Researcher: The antibody Fv covers a patch of strands, loops and a little helix on a peptidase from Psychrobacter, rich in lysine and threonine.

The target is MELLSVLATSTLLTLGATTSTLAFSATPTQNTQTQTAQTKVAQSTISIDHAINIAKRNAQGVVKSVEFDSDDNQYEVEFVSGTTNYEVELDAITGKIVKSKQKKLSTSDTQKYAPLTNAKVSLTQALKNANNTVKGQVTEAEFDTENGQPVYEVKIVKAGEKHKVYVDVNTGKVIKTKLD

The starting design is VH: EVQLQESGPSLVKPSQTLSLTCSVTGDSITNSYWSWIRKFPGNKLEYMGYIDVDGDTYYHPSLKSRISITRDTSKNQHYLQLSSVTTEDTATYYCANPLGGYWGEGTLVTVSA VL: DIVLTQSPATLSVTPGDSVSLSCRASQSVSTYLHWYQQKSHESPRLLIKYASTLESGIPSRFSGSGSGTDFTLSINSVETEDFGMYFCQQILSDPDTFGGGTKLEIK

Structure prediction before any mutation:
């Protein structure tokens, strides 16, 4: 299996919803839109899609989960390939991989994640489908089972409120939303 | 490049404890799980167990009462202990990380009075 | 425990021959089966992972196929460095188990 070098970077895309603040940074997008307030230490974080692509360099298989950890300004991305779980943490601003671990799945977890391996819709596509339904900032997505049905559970912050959006892994349809 | 090397005594008396060290270079042992596997005379391979990134262990049920796998992260080493050995424990012992395809050179341990 | 039965136990061939080695599992292991080569005085070397995926650095004359209970390792045009032992390993069900091996030897 080949290890690919780090990307020589172009941080073109931010998964981007309207956030409550926008910093001066790589994209000087000042606009006249009404902003809800002002600034905190807003960062030009890389998008979740970009984070997943960077993380693939140290992983194999399909994406099981992604989470933005605002306390550490890091993404945690997990992948499953066969009986192996790959866990990759990266700096959300620079994209530098800071931790990379491989863990053997138990027999039961290997079987639990078989539907993810066979899913017709990727977690990345599910993020887009969820964000089309609840427009906001995606902070977390993970494969799970809801009442025996394999889903992606996507967490989105919209107007300060946390939403959970459940996307069927084979049809890509949003089957449920829930205000948290 | 990851390398593994087993070390320990090549002769152990029955009823004693077999103790082996696996020294790992080229990566931190906290980045993956690490296995012990043995090959008996006659070419039979047996998966003995592993220690994972969190230090949790899995042991083959037939060995569970006699086996201990531990680690020292500061030395980048992990260890096999197998108690109450008999001549049936004579084998070549390997440490490995099968996920990455890395195996040590193996060390023959003979259990003999 | 899942028993893996490898056949034949020994296969005598001339360099240039193409061969197939069989591994049969006592119950389904899906595609969770690896193949290893072990030459005299060496440690095992991973050849094929997950039934059919060639490990990086392994020559393309090796290939794997099968799923469920019946698996095959194929070597197209055996070279002199290929002689040695070949083992299958199932990794679906704890404990992991190995087959008894096939010895590939020069005729």

Modeller: Every structure and outcome here is computed by a model, not measured. Numbering runs sequentially along each chain. Binder residues are marked heavy or light, and the rest belong to the target.

Researcher: What happens with heavy D52W and heavy V53T together?

Modeller: Heavy D52 grazes K103, and heavy V53 rests against K101. The pair gives a predicted loss, with no reliable pose. Tryptophan may crowd the site, and threonine makes a nonpolar contact more polar, but their effects can't be separated.

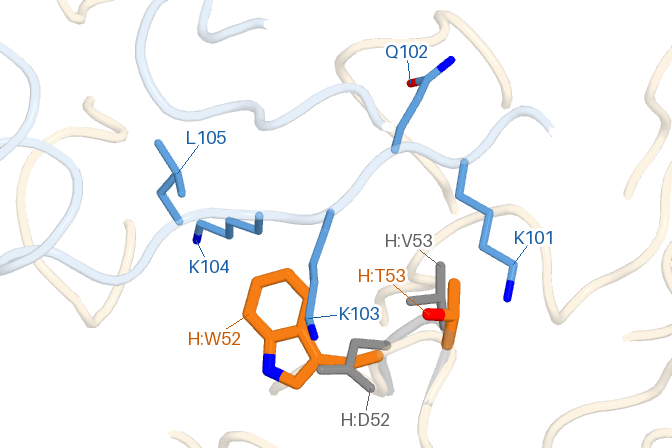
Heavy D52W and V53T by target K101 to L105, with old side chains gray, new ones orange and the target blue. In every panel, a dashed line is a polar contact in that particular model; the description keeps to bonds found in a majority of the models.

Researcher: And heavy D54L?

Modeller: The aspartate forms a salt bridge with K103. Replacing it brings a predicted loss and leaves the pose uncertain, probably because leucine cannot balance the lysine's charge.

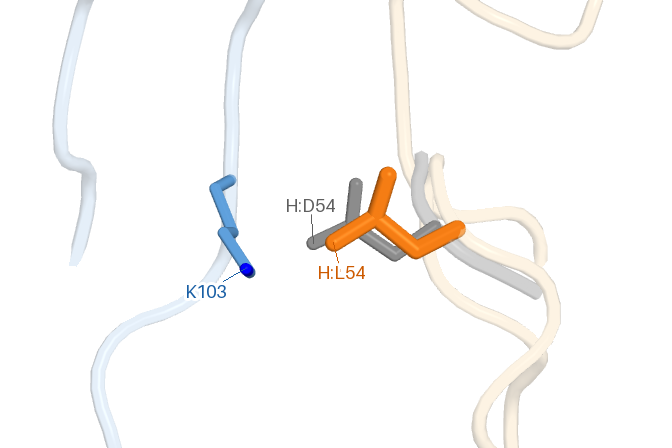
Heavy D54L beside target K103.

Researcher: How about light Y32R with light D96R?

Modeller: Light Y32 lies against G82, T83 and T110, while light D96 pairs with K104. This candidate is a predicted loss, without a dependable pose. An arginine facing K104 plausibly turns attraction into repulsion, though losing the tyrosine could also matter.

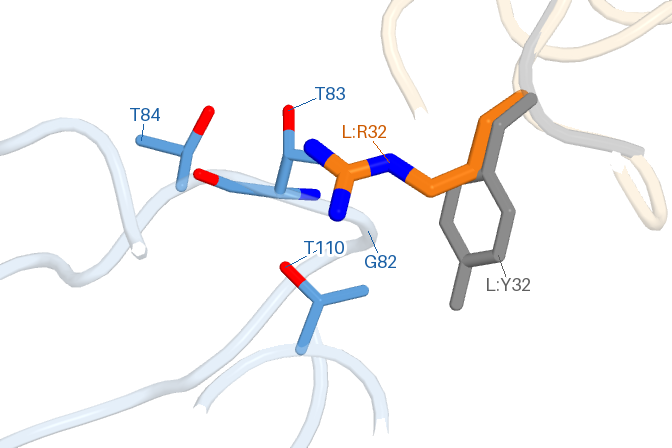
Light Y32R near target G82, T83, T84 and T110.

Researcher: What does heavy Y50Q do?

Modeller: The tyrosine leans on K104. A predicted loss follows, and the model cannot settle on a pose. An aromatic face suits lysine's long hydrocarbon stem, and glutamine probably offers too little of that surface.

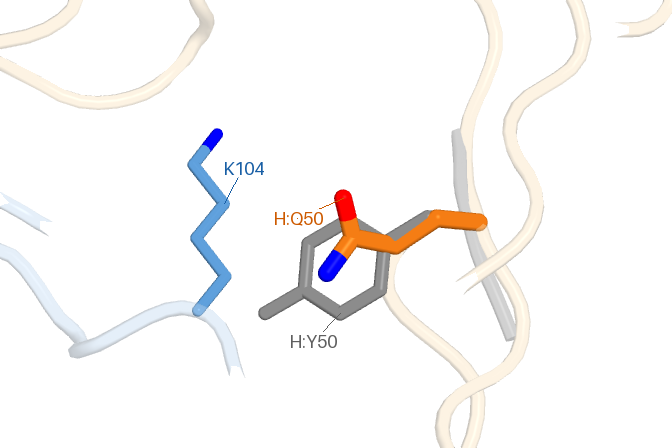
Heavy Y50Q beside target K104.

Researcher: And light L92F?

Modeller: Light L92 makes a backbone hydrogen bond to T107. The outcome is a predicted loss, with the placement in doubt. Phenylalanine has the same backbone, so that contact doesn't explain the result.

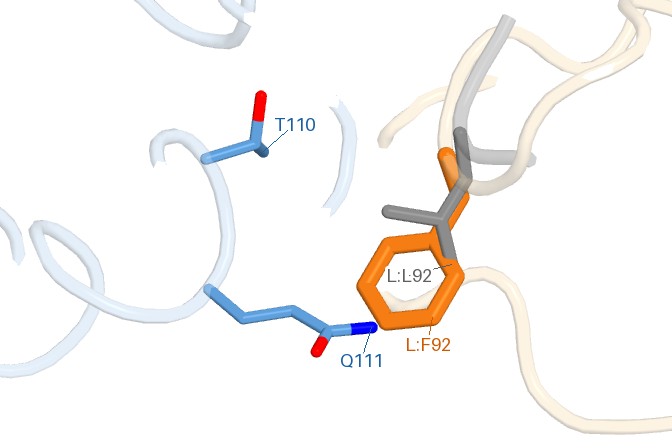
Light L92F near target T110 and Q111.

Researcher: What about light Y50K plus light L92Q?

Modeller: Light Y50 hydrogen-bonds to the backbone of S81 and T83 and covers G82, and light L92 has its bond to T107. Together the swaps yield a predicted loss and no trustworthy pose. Lysine may fit the glycine loop less well than a flat ring, but either swap could be responsible.

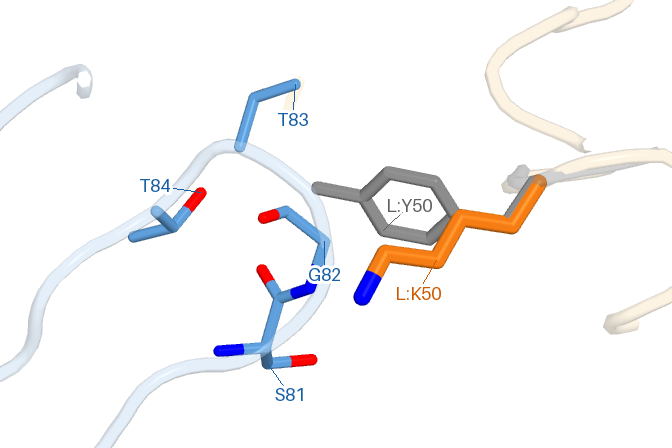
Light Y50K near target S81, G82, T83 and T84.

Researcher: Does heavy S32G change anything?

Modeller: The serine only brushes Q102. Removing its side chain is a predicted loss, and the pose is unresolved. So faint a contact explains little, though glycine might loosen the loop.

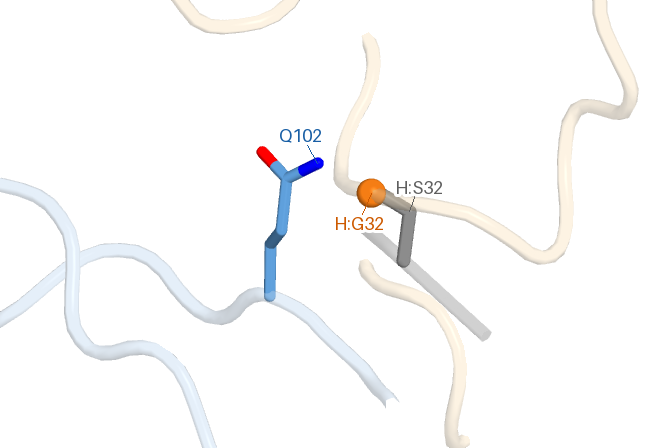
Heavy S32G beside target Q102.

Researcher: How does light Y32H fare?

Modeller: This is the tyrosine against G82, T83 and T110, now swapped alone. The result is a predicted loss, with no firm pose. Histidine's smaller, more polar ring may cover that patch less well.

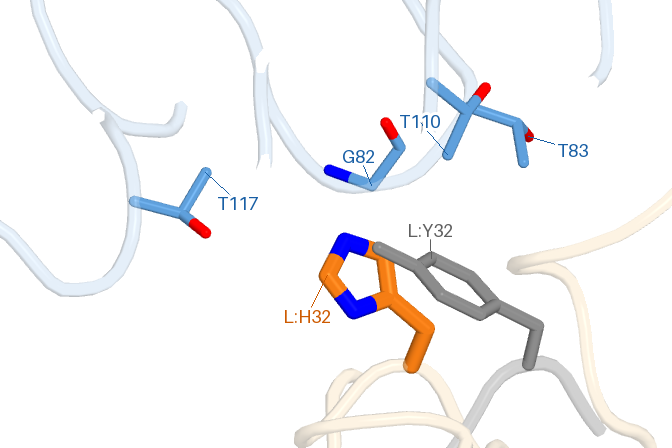
Light Y32H with target G82, T83, T110 and T117.

Researcher: And heavy Y33L?

Modeller: Heavy Y33 sits against both K103 and K104. Leucine produces a predicted loss and an uncertain placement, perhaps because a short, branched side chain cannot span two lysines. The working design is still the starting one.

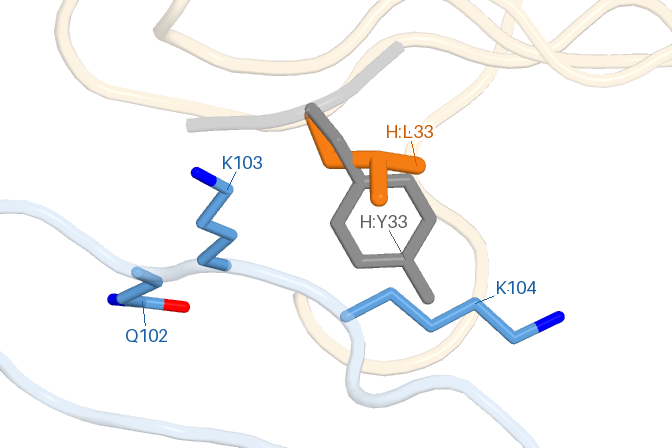
Heavy Y33L with target Q102, K103 and K104.

Researcher: What about heavy G100N with light I91V?

Modeller: Heavy G100 has no stable contact, and light I91 touches T83. This pair is a predicted gain and becomes the working design. Heavy N100 hydrogen-bonds to Q102, while light V91 still touches T83. Elsewhere, light K49 gains a hydrogen bond to Q60 and light Y50 another to T83, but the salt bridge from light D94 to K104 goes. Pairing two amides is a plausible benefit, though neither swap is isolated.

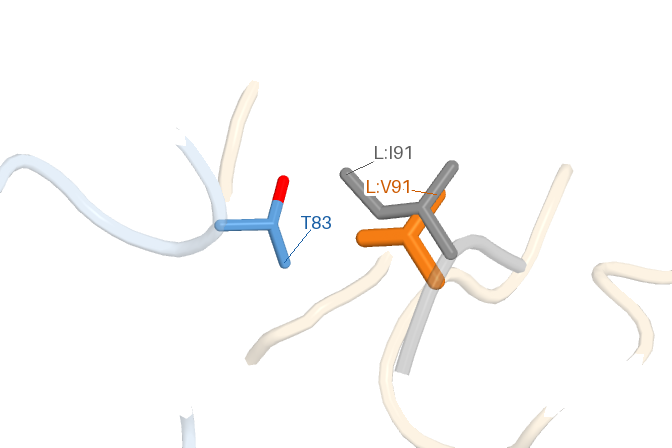
Light I91V beside target T83.

Researcher: What does heavy Y50E do?

Modeller: It replaces the ring against K104 with an acid. That is a large predicted loss, with no credible pose. As with glutamine, the aromatic surface is gone, and an opposite charge apparently cannot substitute, perhaps because light D96 already pairs with that lysine.

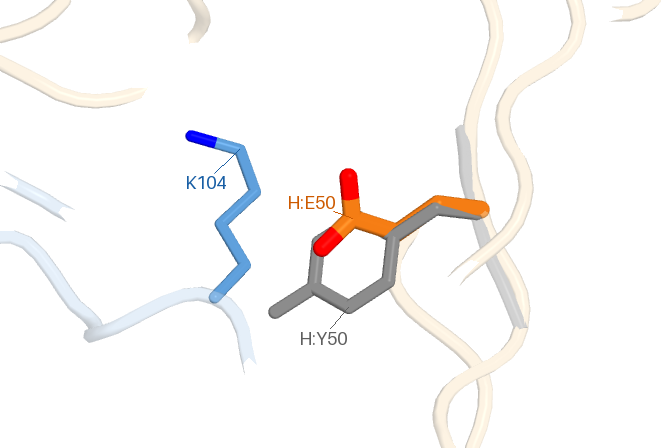
Heavy Y50E beside target K104.

Researcher: And heavy L99N?

Modeller: The leucine makes only glancing contact with T83 and T84. Asparagine brings a predicted gain and is carried forward. It hydrogen-bonds to T84, Y86 and Q102 and nestles against T84, while heavy D52 now presses on K103. Three light-chain contacts go: light K49 with Q60, light Y50 with the S81 backbone, and light V91 with T83. An amide both donates and accepts hydrogen bonds, which likely suits this polar pocket better than leucine does.

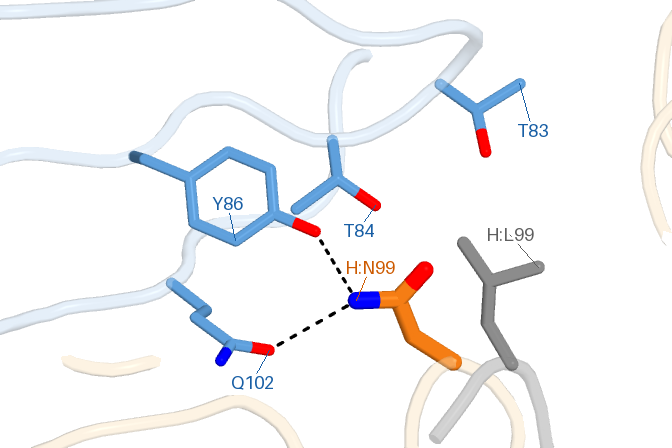
Heavy L99N among target T83, T84, Y86 and Q102.

Researcher: How about heavy V53P?

Modeller: In the working design, the valine lies against K101 and K103. The swap is a predicted gain, and it stays. Proline touches both lysines and Q102 as well. Heavy D54 adds a salt bridge to K101 and light D94 regains its bridge to K104, while heavy D52 eases off K103. The nonpolar ring may fit the strand while stiffening the loop that presents heavy D54.

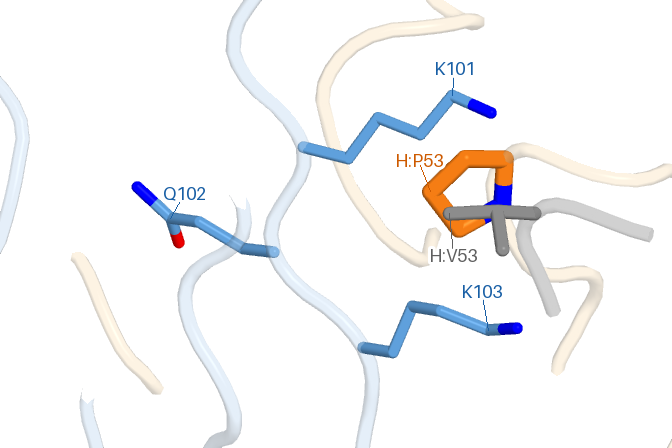
Heavy V53P against target K101, Q102 and K103.

Researcher: What comes of heavy W34Y with heavy P98L?

Modeller: Neither original residue contacts the target consistently. The candidate shows a predicted gain, so both swaps join the working design. The new residues make no lasting contact either, though light V91 returns to T83. The contacts don't really explain this, and any effect on loop shape can't be assigned to one swap.

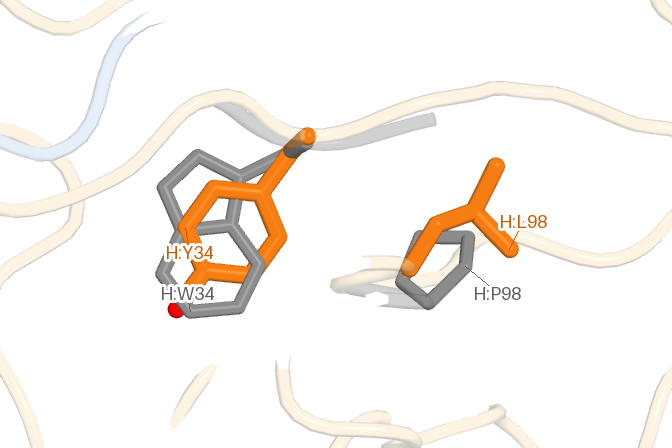
Heavy W34Y and P98L, with no target residue close enough to draw.

Researcher: And heavy N97G?

Modeller: The asparagine just skims Q102. Glycine gives a predicted loss and has no steady contact itself. Heavy S32 loses a hydrogen bond to Q102, and heavy N99 loses its bond and packing with T84. This suggests heavy N97 helps position its neighbours.

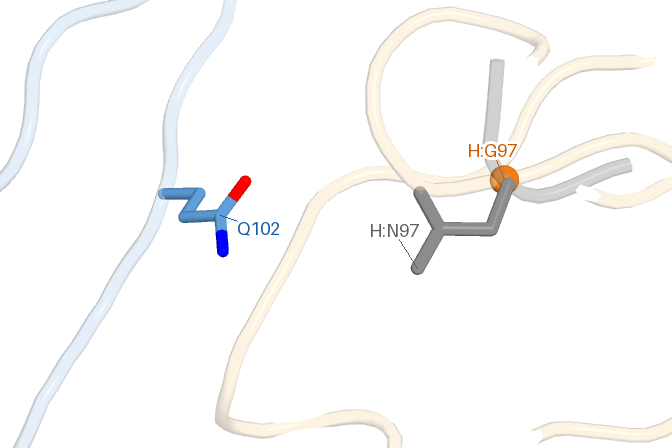
Heavy N97G near target Q102.

Researcher: What about heavy D52S?

Modeller: The aspartate is only lightly touching K103. Serine leads to a large predicted loss, with no convincing pose. Both this and the tryptophan candidate remove an acid near the lysines, so charge or loop support may matter, but the light contact alone doesn't explain it.

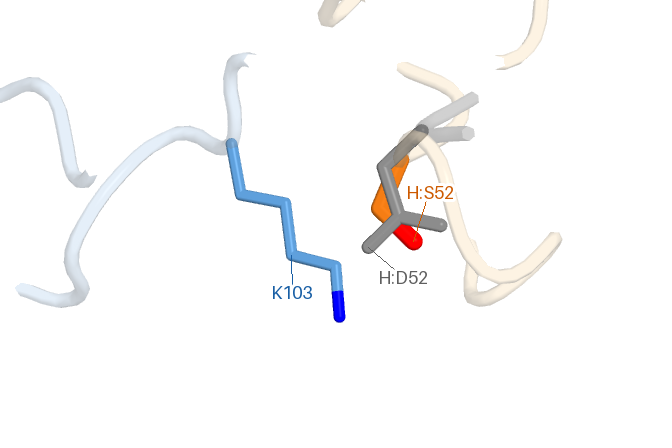
Heavy D52S beside target K103.

Researcher: Which design comes out best overall?

Modeller: The one carrying heavy W34Y, V53P, P98L, L99N and G100N, with light I91V. It shows a large predicted gain over the start, and its modelled interface is confident.

Its sequence is VH: EVQLQESGPSLVKPSQTLSLTCSVTGDSITNSYYSWIRKFPGNKLEYMGYIDPDGDTYYHPSLKSRISITRDTSKNQHYLQLSSVTTEDTATYYCANLNNGYWGEGTLVTVSA VL: DIVLTQSPATLSVTPGDSVSLSCRASQSVSTYLHWYQQKSHESPRLLIKYASTLESGIPSRFSGSGSGTDFTLSINSVETEDFGMYFCQQVLSDPDTFGGGTKLEIK

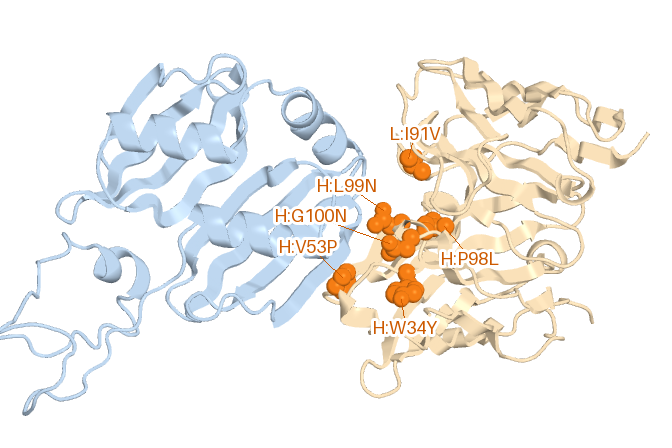
The whole final complex, with the target pale blue, the binder pale orange and side chains that differ from the start as orange spheres.

Researcher: So what does this target want from a binder?

Modeller: Along K101 to K104, the predictions favor both acids and rings. Heavy D54 pairs with K101 and K103, and light D94 and D96 with K104. Tyrosines at heavy 33 and 50 and proline at heavy 53 supply the packing.

Around Q102 they favor hydrogen bonding, from the backbones of heavy N31 and Y33, from heavy S32, and from asparagines at heavy 99 and 100, with heavy N99 also reaching T84 and Y86. At G82 and T83 they favor tyrosines at light 32 and 50, with light V91 alongside, while light L92 and D94 hold T107 through backbone bonds.

They argue against replacing the contact tyrosines, even with an acid facing lysine, and against stripping acids from near the lysines or exchanging light L92. Heavy S32, D52 and N97 are also best kept, since even residues that start out scarcely touching the target can carry a predicted cost when swapped.